A nanobody against the ParE protein of Verrucomicrobiaceae

The target was plasmid stabilization system protein ParE, from Verrucomicrobiaceae, and the binder was a 113-residue nanobody.

Target sequence: MVYHRLVQADLDQAWHYYEDASAGLGDQFFAEFLEMIAAIQRHPQRWGFASRGRRLAQFKRFPYKKMLYRVEAERIKVLVVKHQKRRPSYGDGRY

Starting binder: DVQLQASGGGSVQAGGSLRLSCVASQNLSRFPIIGWYRQVPGSQRERVALIFGDRPYYAGSVEGRFTISRDNAKNSIYLQMNNLKPEDSAVYYCRADTSGIYWGQGTQVTVSS

The two are predicted to dock like this:
């Protein structure tokens, strides 16, 4: 599993957003993110395609957030973690 | 594969301190996510602290008492645990997300009142 260099900023923004809403909520968001990573690791095709060969994983407990990832021949790459209302093109230049 | 070796557990009285270490078999400078989890028998592992990139994140129950750090020269991550409480007693596991998700074997921490 590898991560685009901007995914840290995506997660930091989400964490702060949820912590500003309620103390501890950012922690719960990170917990679900890690669960989704584990699920993708076990079953890389678990979520369906969105566009440009990318798969879209939507958070369950935090349904306004979604993750774009790509299954590559030798690895799985996480490209974007974004709010649902971000432009659909947000993160499209990430490889 | 990454192999993780956790150490530094032990017994301590409440209010005491311990420092956990986790040594990796590969260069840690490229770990996007590294952290510590803990588990009490019969319960699920819970996150204690993690580093994503350069930012540490803590569970609320340990914030202000625990400090996670990384020493890339020694391929190690650490958890400094201060003001320990009986409820901190658990097996502590290090975790690294690199080319996969890897777990250490765990180290027991026991805090007596």
């Amino acid at each position: 599993m590898v991560y685009h260099r901007l995914v840290q900023a995506d997660l930091d923004q989400a964490w702060h957003y949820y912590e500003d809403a309620s103390a501890g909520l950012g922690d719960q968001f990170f917990a679900e993110f890690l669960e989704m990573i584990a699920a993708i690791q076990r079953h890389p095709q678990r979520w369906g395609f969105a566009s440009r060969g990318r798969r879209l994983a939507q958070f369950k407990r935090f349904p306004y957030k979604k993750m774009l990832y790509r299954v590559e021949a030798e690895r799985i790459k996480v490209l974007v973690v974004k709010h649902q209302k971000r432009r659909p093109s947000y993160g499209d230049g990430r490889y | 594969d990454v192999q993780l070796q956790a150490s530094g557990g032990g017994s301590v009285q409440a209010g005491g301190s311990l420092r956990l270490s986790c040594v990796a078999s590969q260069n840690l400078s490229r770990f996007p996510i590294i952290g510590w989890y803990r588990q009490v028998p019969g319960s699920q592992r819970e996150r204690v602290a993690l580093i994503f990139g350069d930012r540490p994140y803590y569970a609320g129950s340990v914030e202000g008492r625990f400090t996670i750090s990384r020493d890339n020269a020694k391929n190690s991550i650490y958890l400094q645990m201060n003001n320990l409480k009986p409820e901190d007693s658990a097996v502590y596991y290090c975790r690294a997300d690199t080319s996969g998700i890897y777990w250490g074997q765990g180290t027991q921490v026991t805090v007596s009142s």

The site on ParE was largely helical. It offered nonpolar surface from Val7, Leu11, Trp15, Phe30, Ala31, Phe33, Leu34, Ile37 and Ala38, polar groups from Gln8, Asp12, Asp27 and Gln41, and the loop residues Met1 and Tyr3. Numbering is sequential along each chain and follows no antibody scheme.

All structures and binding outcomes were computed, and none was measured. Each step edited the best binder so far, called the reference, and was compared with it. Edits were carried forward only when their variant became the reference.

The R55E+I101M form of the binder was predicted to grip the target less tightly than the starting design. Binder Arg55, in CDR2, had formed a salt bridge with target Asp12, while Ile101, in CDR3, had rested on target Ala38. The variant could not be placed reliably. Repulsion between glutamate and aspartate was a plausible cause, though neither edit was tested alone.

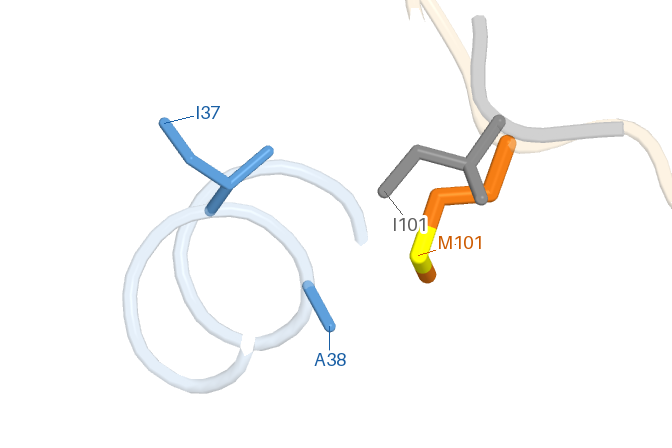
I101M overlaid on the reference pose near target Ile37 and Ala38, with the old side chain gray, the new one orange and target residues blue. Here and below, any dashes link polar atoms that lie close in one sampled model; the text goes by what most predictions agree on, which may be fewer bonds.

As I read the prediction, P32W+F52L+R55A was a gain for binding, and it became the reference. In CDR1, Pro32 had lain against target Tyr3 alone, whereas the broad ring of Trp32 also covered Val7, Gln8 and Leu11. Binder Phe52 had occupied that patch, and the smaller Leu52 met target Phe30 instead. Binder Ala55 rested on target Gln8, giving up the salt bridge. Elsewhere, binder Ile33 gained target Leu34, and binder Ser99 lost its backbone hydrogen bond to target Met1. Wider nonpolar packing apparently outweighed the polar losses.

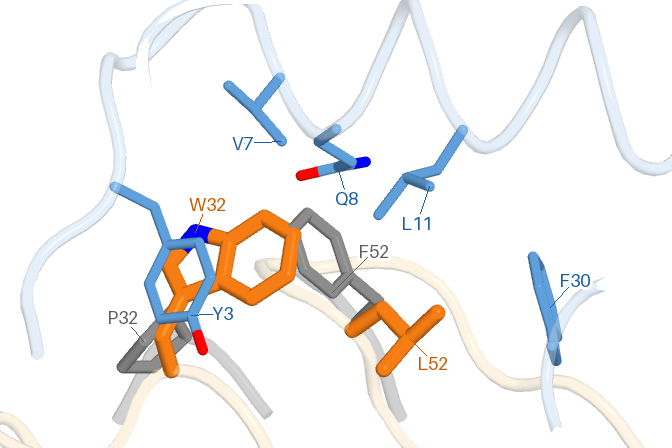
F52L and P32W with target Tyr3, Val7, Gln8, Leu11 and Phe30.

Much weaker binding was computed for L50A+L52M+T98F. Binder Leu50 and Leu52 had covered target Leu34 and Phe30, respectively, and binder Thr98 had grazed target Met1 and Gln41. No dependable pose emerged. Alanine may have left a hydrophobic gap, or phenylalanine may have crowded the rim.

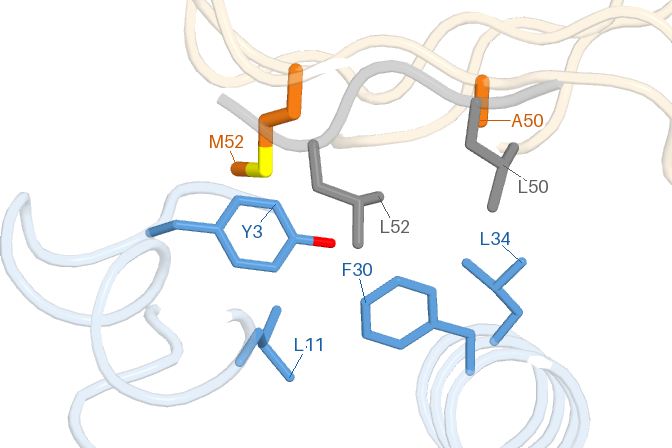
L52M and L50A on the reference pose, with target Tyr3, Leu11, Phe30 and Leu34.

The next step modeled Y58L+T98A, which appeared to enhance binding and became the reference. Binder Leu58 only brushed target Asp27, as the tyrosine had. Binder Ala98 made a backbone hydrogen bond to target Gln41, which threonine had merely grazed, and binder Leu50 extended its packing to target Phe30. The smaller side chain at 98 may have let the backbone settle closer.

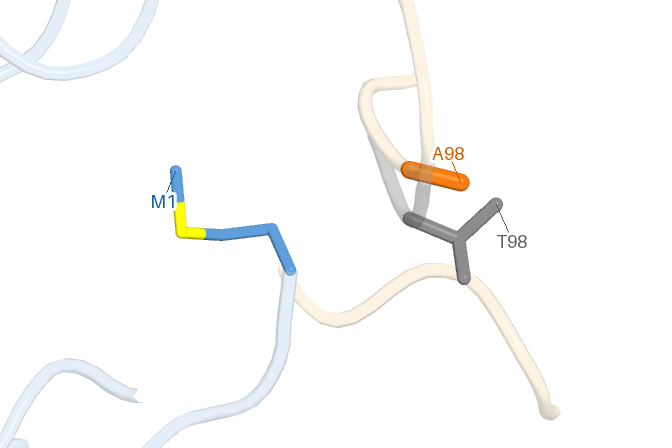
T98A with target Met1.

The Y57R+L58I+S99P+I101M variant's predicted engagement with the target faded sharply. Binder Tyr57 had hydrogen-bonded to target Asp12 while lying against Trp15 and Phe30. Binder Leu58 and Ser99 had been marginal, and Ile101 had met target Ala38. The new pose was uncertain, but loss of the tyrosine, whose ring suited its aromatic neighbors, was a reasonable suspect.

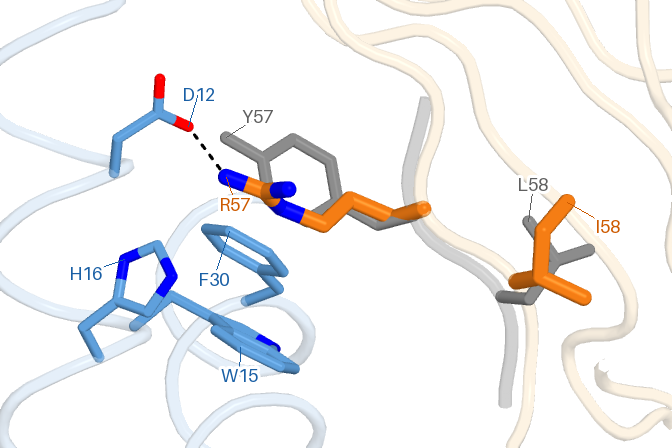
Y57R and L58I with target Asp12, Trp15, His16 and Phe30.

The R30S+I34L+S99N form was predicted to hold the target far less tightly. Binder Arg30 and Ile34 had made no lasting target contact, and Ser99 had only skimmed target Gln41. The variant found no convincing placement, a result these contacts did not explain.

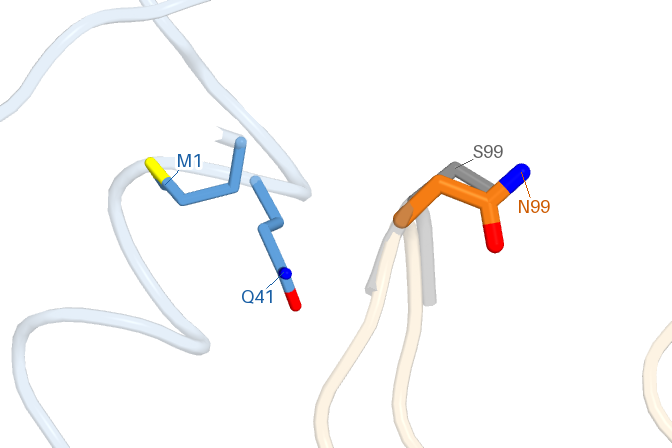
S99N on the reference pose, with target Met1 and Gln41.

To my eye, L28I+R30S+I101V was a large loss for predicted binding. Of the binder residues replaced, only Ile101 had met the target steadily, at Ala38. Valine's shorter reach might have mattered, but without a trustworthy pose it could not be separated from a change in CDR1 shape.

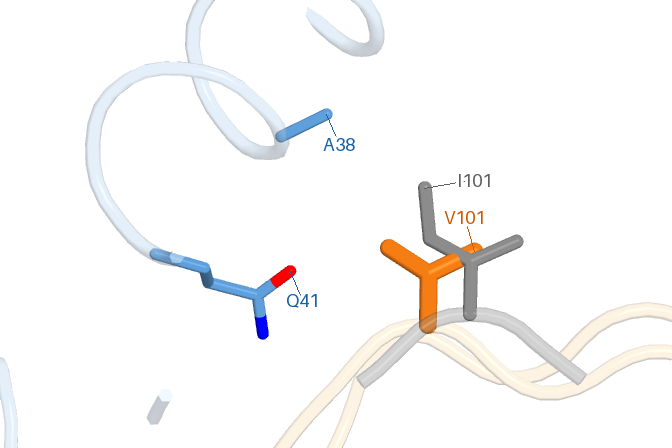
I101V with target Ala38 and Gln41.

Computation gave far weaker binding for Y57T+R95P. Binder Tyr57 had spanned target Asp12, Trp15 and Phe30, while binder Arg95 had just reached target Leu34. The variant's placement was unresolved. Threonine kept a hydroxyl but lacked the ring and its reach, and proline may have distorted the base of CDR3.

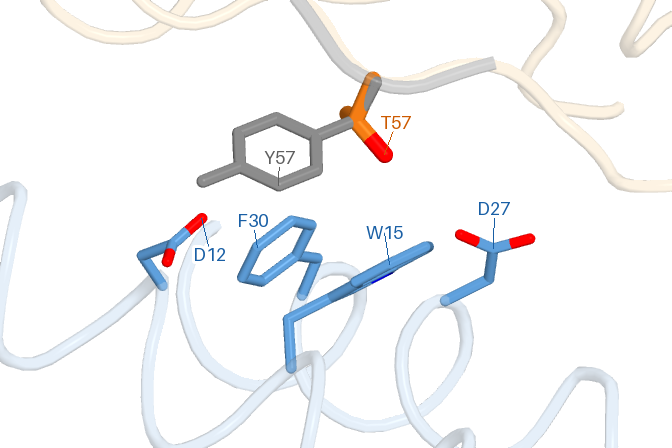
Y57T on the reference pose, with target Asp12, Trp15, Asp27 and Phe30.

When L50I+D54T+Y57E+A98S was modeled, it appeared to impair binding severely. Binder Leu50 and Tyr57 had shared target Phe30, and binder Asp54 and Ala98 had made backbone hydrogen bonds to target Gln8 and Gln41, respectively. No reliable complex resulted. Among several possible causes, glutamate removed an aromatic ring and would have brought negative charge near target Asp12.

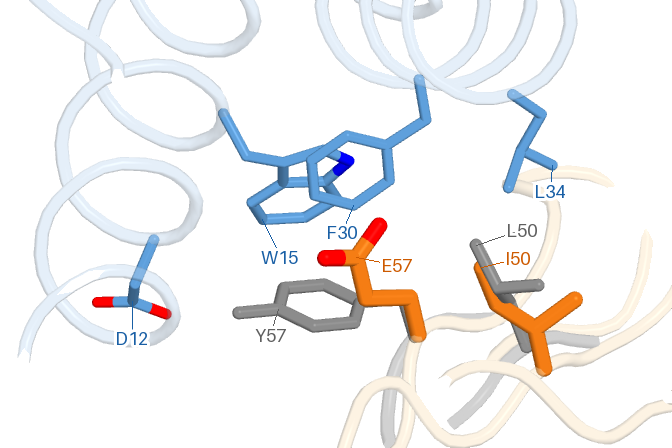
Y57E and L50I on the reference pose, with target Asp12, Trp15, Phe30 and Leu34.

The I34L+P56A+S99N+I101V variant's engagement was predicted to intensify, making it the reference. Binder positions 34 and 56 still lacked steady contact, Asn99 skimmed target Gln41 as serine had, and Val101 only grazed target Ala38, where isoleucine had packed. Framework Arg47 lost its packing and salt bridge with target Asp27. The contacts therefore did not explain the gain. I34L, S99N and I101V had all appeared in losing variants, suggesting that their effects depended on the accompanying edits.

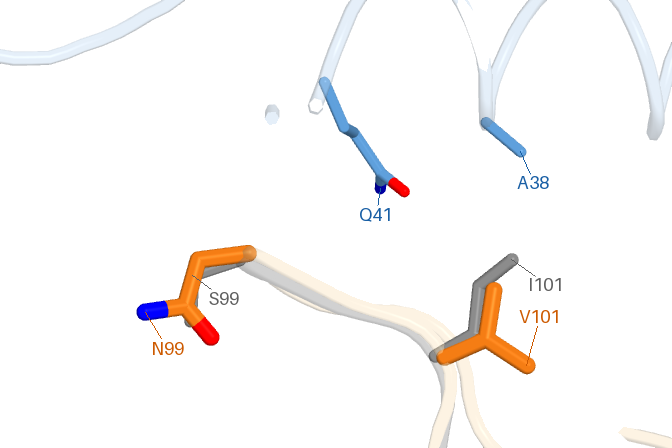
I101V and S99N with target Ala38 and Gln41.

The I33D+G53S+D54E+D97Q form had a much looser predicted grip. Binder Ile33 had lain on target Leu34, binder Gly53 and Asp54 had adjoined target Gln8, and binder Asp97 had lacked a steady partner. The variant could not be positioned with confidence. Burying a carboxylate against leucine is costly, so I33D was a plausible contributor.

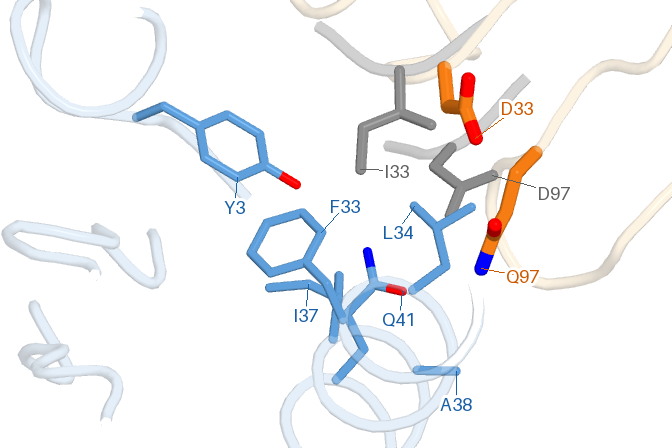
I33D and D97Q with target Tyr3, Phe33, Leu34, Ile37, Ala38 and Gln41.

I read R95G+D97L+G100Y as a heavy loss for computed binding. Binder Arg95 and Gly100 had only brushed target Leu34 and Gln41, and binder Asp97 had held no stable contact. The pose became uncertain. With so little direct contact at stake, removing one glycine and introducing another may have acted through the shape of CDR3.

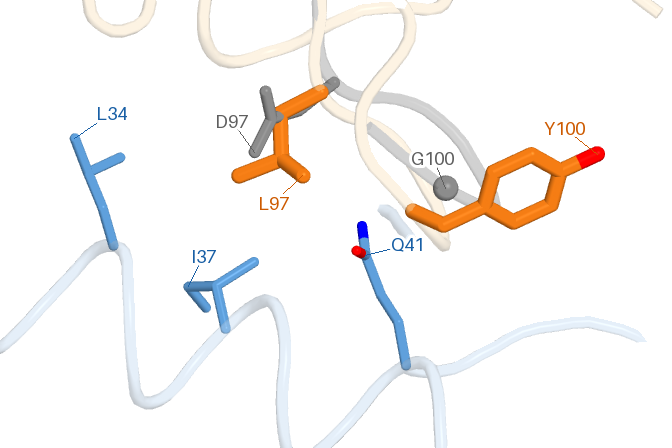
D97L and G100Y on the reference pose, with target Leu34, Ile37 and Gln41.

Tighter binding was computed for R30S+F31I+G100S, which became the reference. Binder positions 30 and 31 remained without steady contact, and Ser100 brushed target Gln41 as glycine had. Nearby, however, binder Trp32 recovered packing against target Val7, which had lapsed in the meantime, and binder Ile33 picked up target Tyr3. The edits may have helped indirectly, by seating CDR1 better.

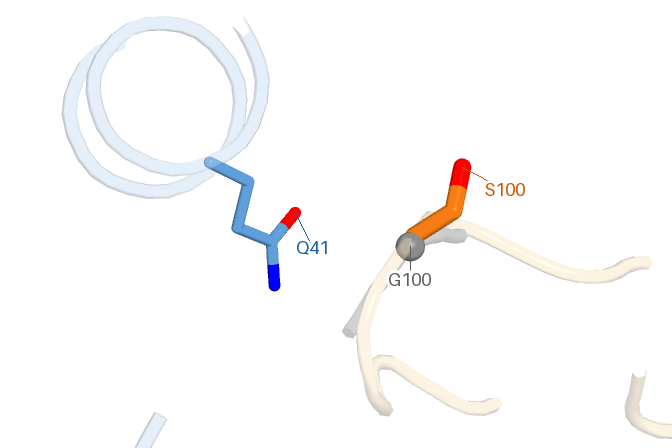
G100S with target Gln41.

Modeling of L52Y+Y57I indicated greatly impaired binding. Binder Leu52 had fitted against target Leu11 and Phe30, and binder Tyr57 against target Trp15 and Phe30. No credible pose remained. Tyrosine may have been too bulky at 52, while isoleucine at 57 offered neither a ring nor a side-chain hydrogen bond to target Asp12.

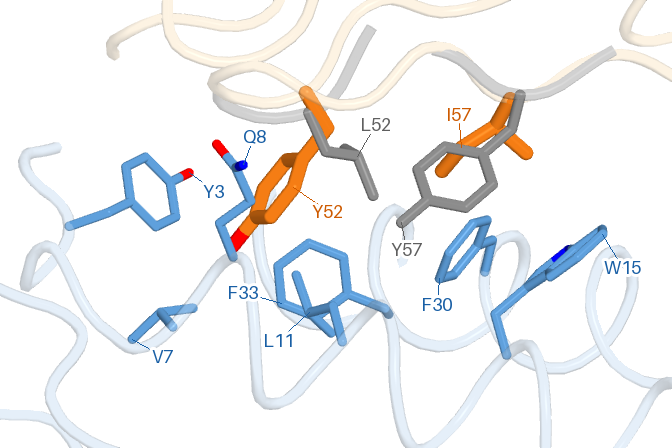
L52Y and Y57I on the reference pose, with target residues including Leu11, Trp15 and Phe30.

The L50F+A59G variant's modeled engagement fell steeply. Here a pose persisted: binder Phe50 kept target Leu34 but lost the contact that leucine had made with target Phe30. Binder Gly59 grazed target Asp27, as alanine had. The rigid ring may have fitted poorly, though glycine could also have loosened the backbone.

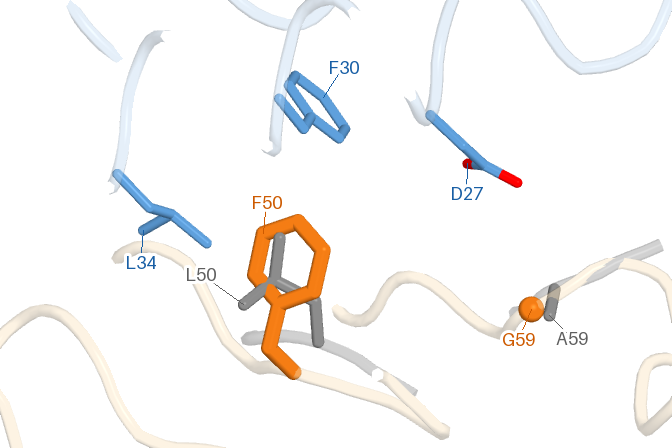
L50F and A59G with target Asp27, Phe30 and Leu34.

The W32T+L52F+Y57R form was expected to grip much less tightly. It removed binder Trp32 from target Tyr3, Val7, Gln8 and Leu11, and replaced binder Leu52 and Tyr57, both partners of target Phe30. Its placement was doubtful. Restoring the original phenylalanine at 52 evidently did not make up for the lost rings.

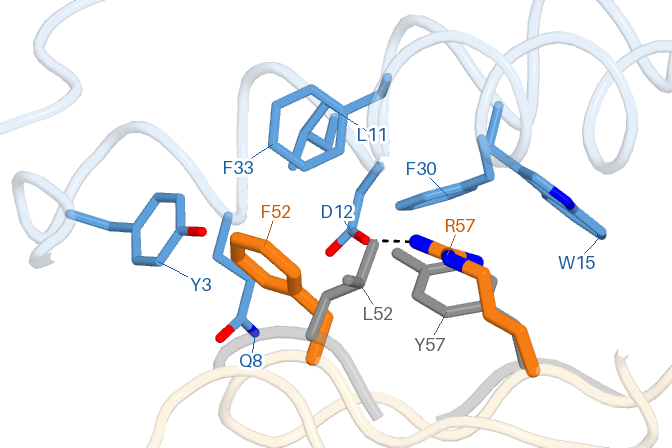
L52F and Y57R with target residues including Leu11, Asp12, Trp15 and Phe30.

In my reading, W32V+L50M+G53S was a major predicted loss for binding. Binder Trp32 had covered the patch around target Val7, binder Leu50 had joined target Phe30 and Leu34, and binder Gly53 had skimmed target Gln8. No secure pose was found. Valine was probably too small to replace tryptophan, although the other edits may have contributed.

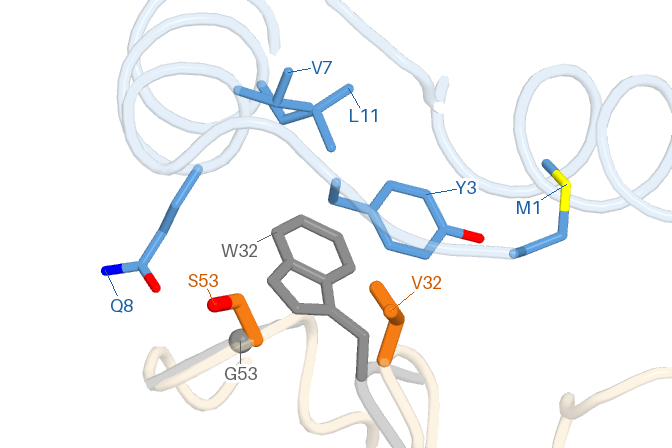
W32V and G53S on the reference pose, with target Met1, Tyr3, Val7, Gln8 and Leu11.

The best design overall combined P32W+F52L+R55A, Y58L+T98A, I34L+P56A+S99N+I101V and R30S+F31I+G100S. Its interface was modeled with confidence, and it was predicted to bind far better than the start.

Final binder: DVQLQASGGGSVQAGGSLRLSCVASQNLSSIWILGWYRQVPGSQRERVALILGDAAYLAGSVEGRFTISRDNAKNSIYLQMNNLKPEDSAVYYCRADANSVYWGQGTQVTVSS

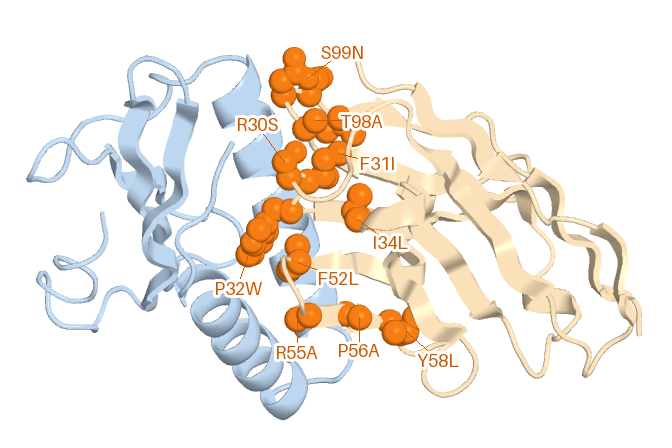
The final complex, with the target pale blue, the binder pale orange and side chains that differ from the start as orange spheres.

The predictions favored a hydrophobic interface carried by CDR1 and CDR2, with a broad aromatic residue, Trp32, over target Tyr3, Val7, Gln8 and Leu11. Binder Tyr57 supplied a ring for target Trp15 and Phe30 and a hydrogen bond for Asp12. Medium aliphatic side chains suited the rest: Ile33 for target Tyr3 and Leu34, Leu50 for target Phe30 and Leu34, and Leu52 for target Leu11 and Phe30. Support came from the binder's small Ala55 against target Gln8, backbone hydrogen bonds from binder Asp54 and Ala98 to target Gln8 and Gln41, and framework Arg47, which met target Leu34 and the backbone of Asp27. Neither starting salt bridge proved necessary.

The predictions disfavored variants that shrank binder Trp32, replaced Tyr57 or Leu50, enlarged Leu52, put an acid at 33 or 55, or placed proline or glycine at 95. Because every step combined edits, these preferences were inferences from patterns, best supported at the repeatedly varied positions 50 and 57.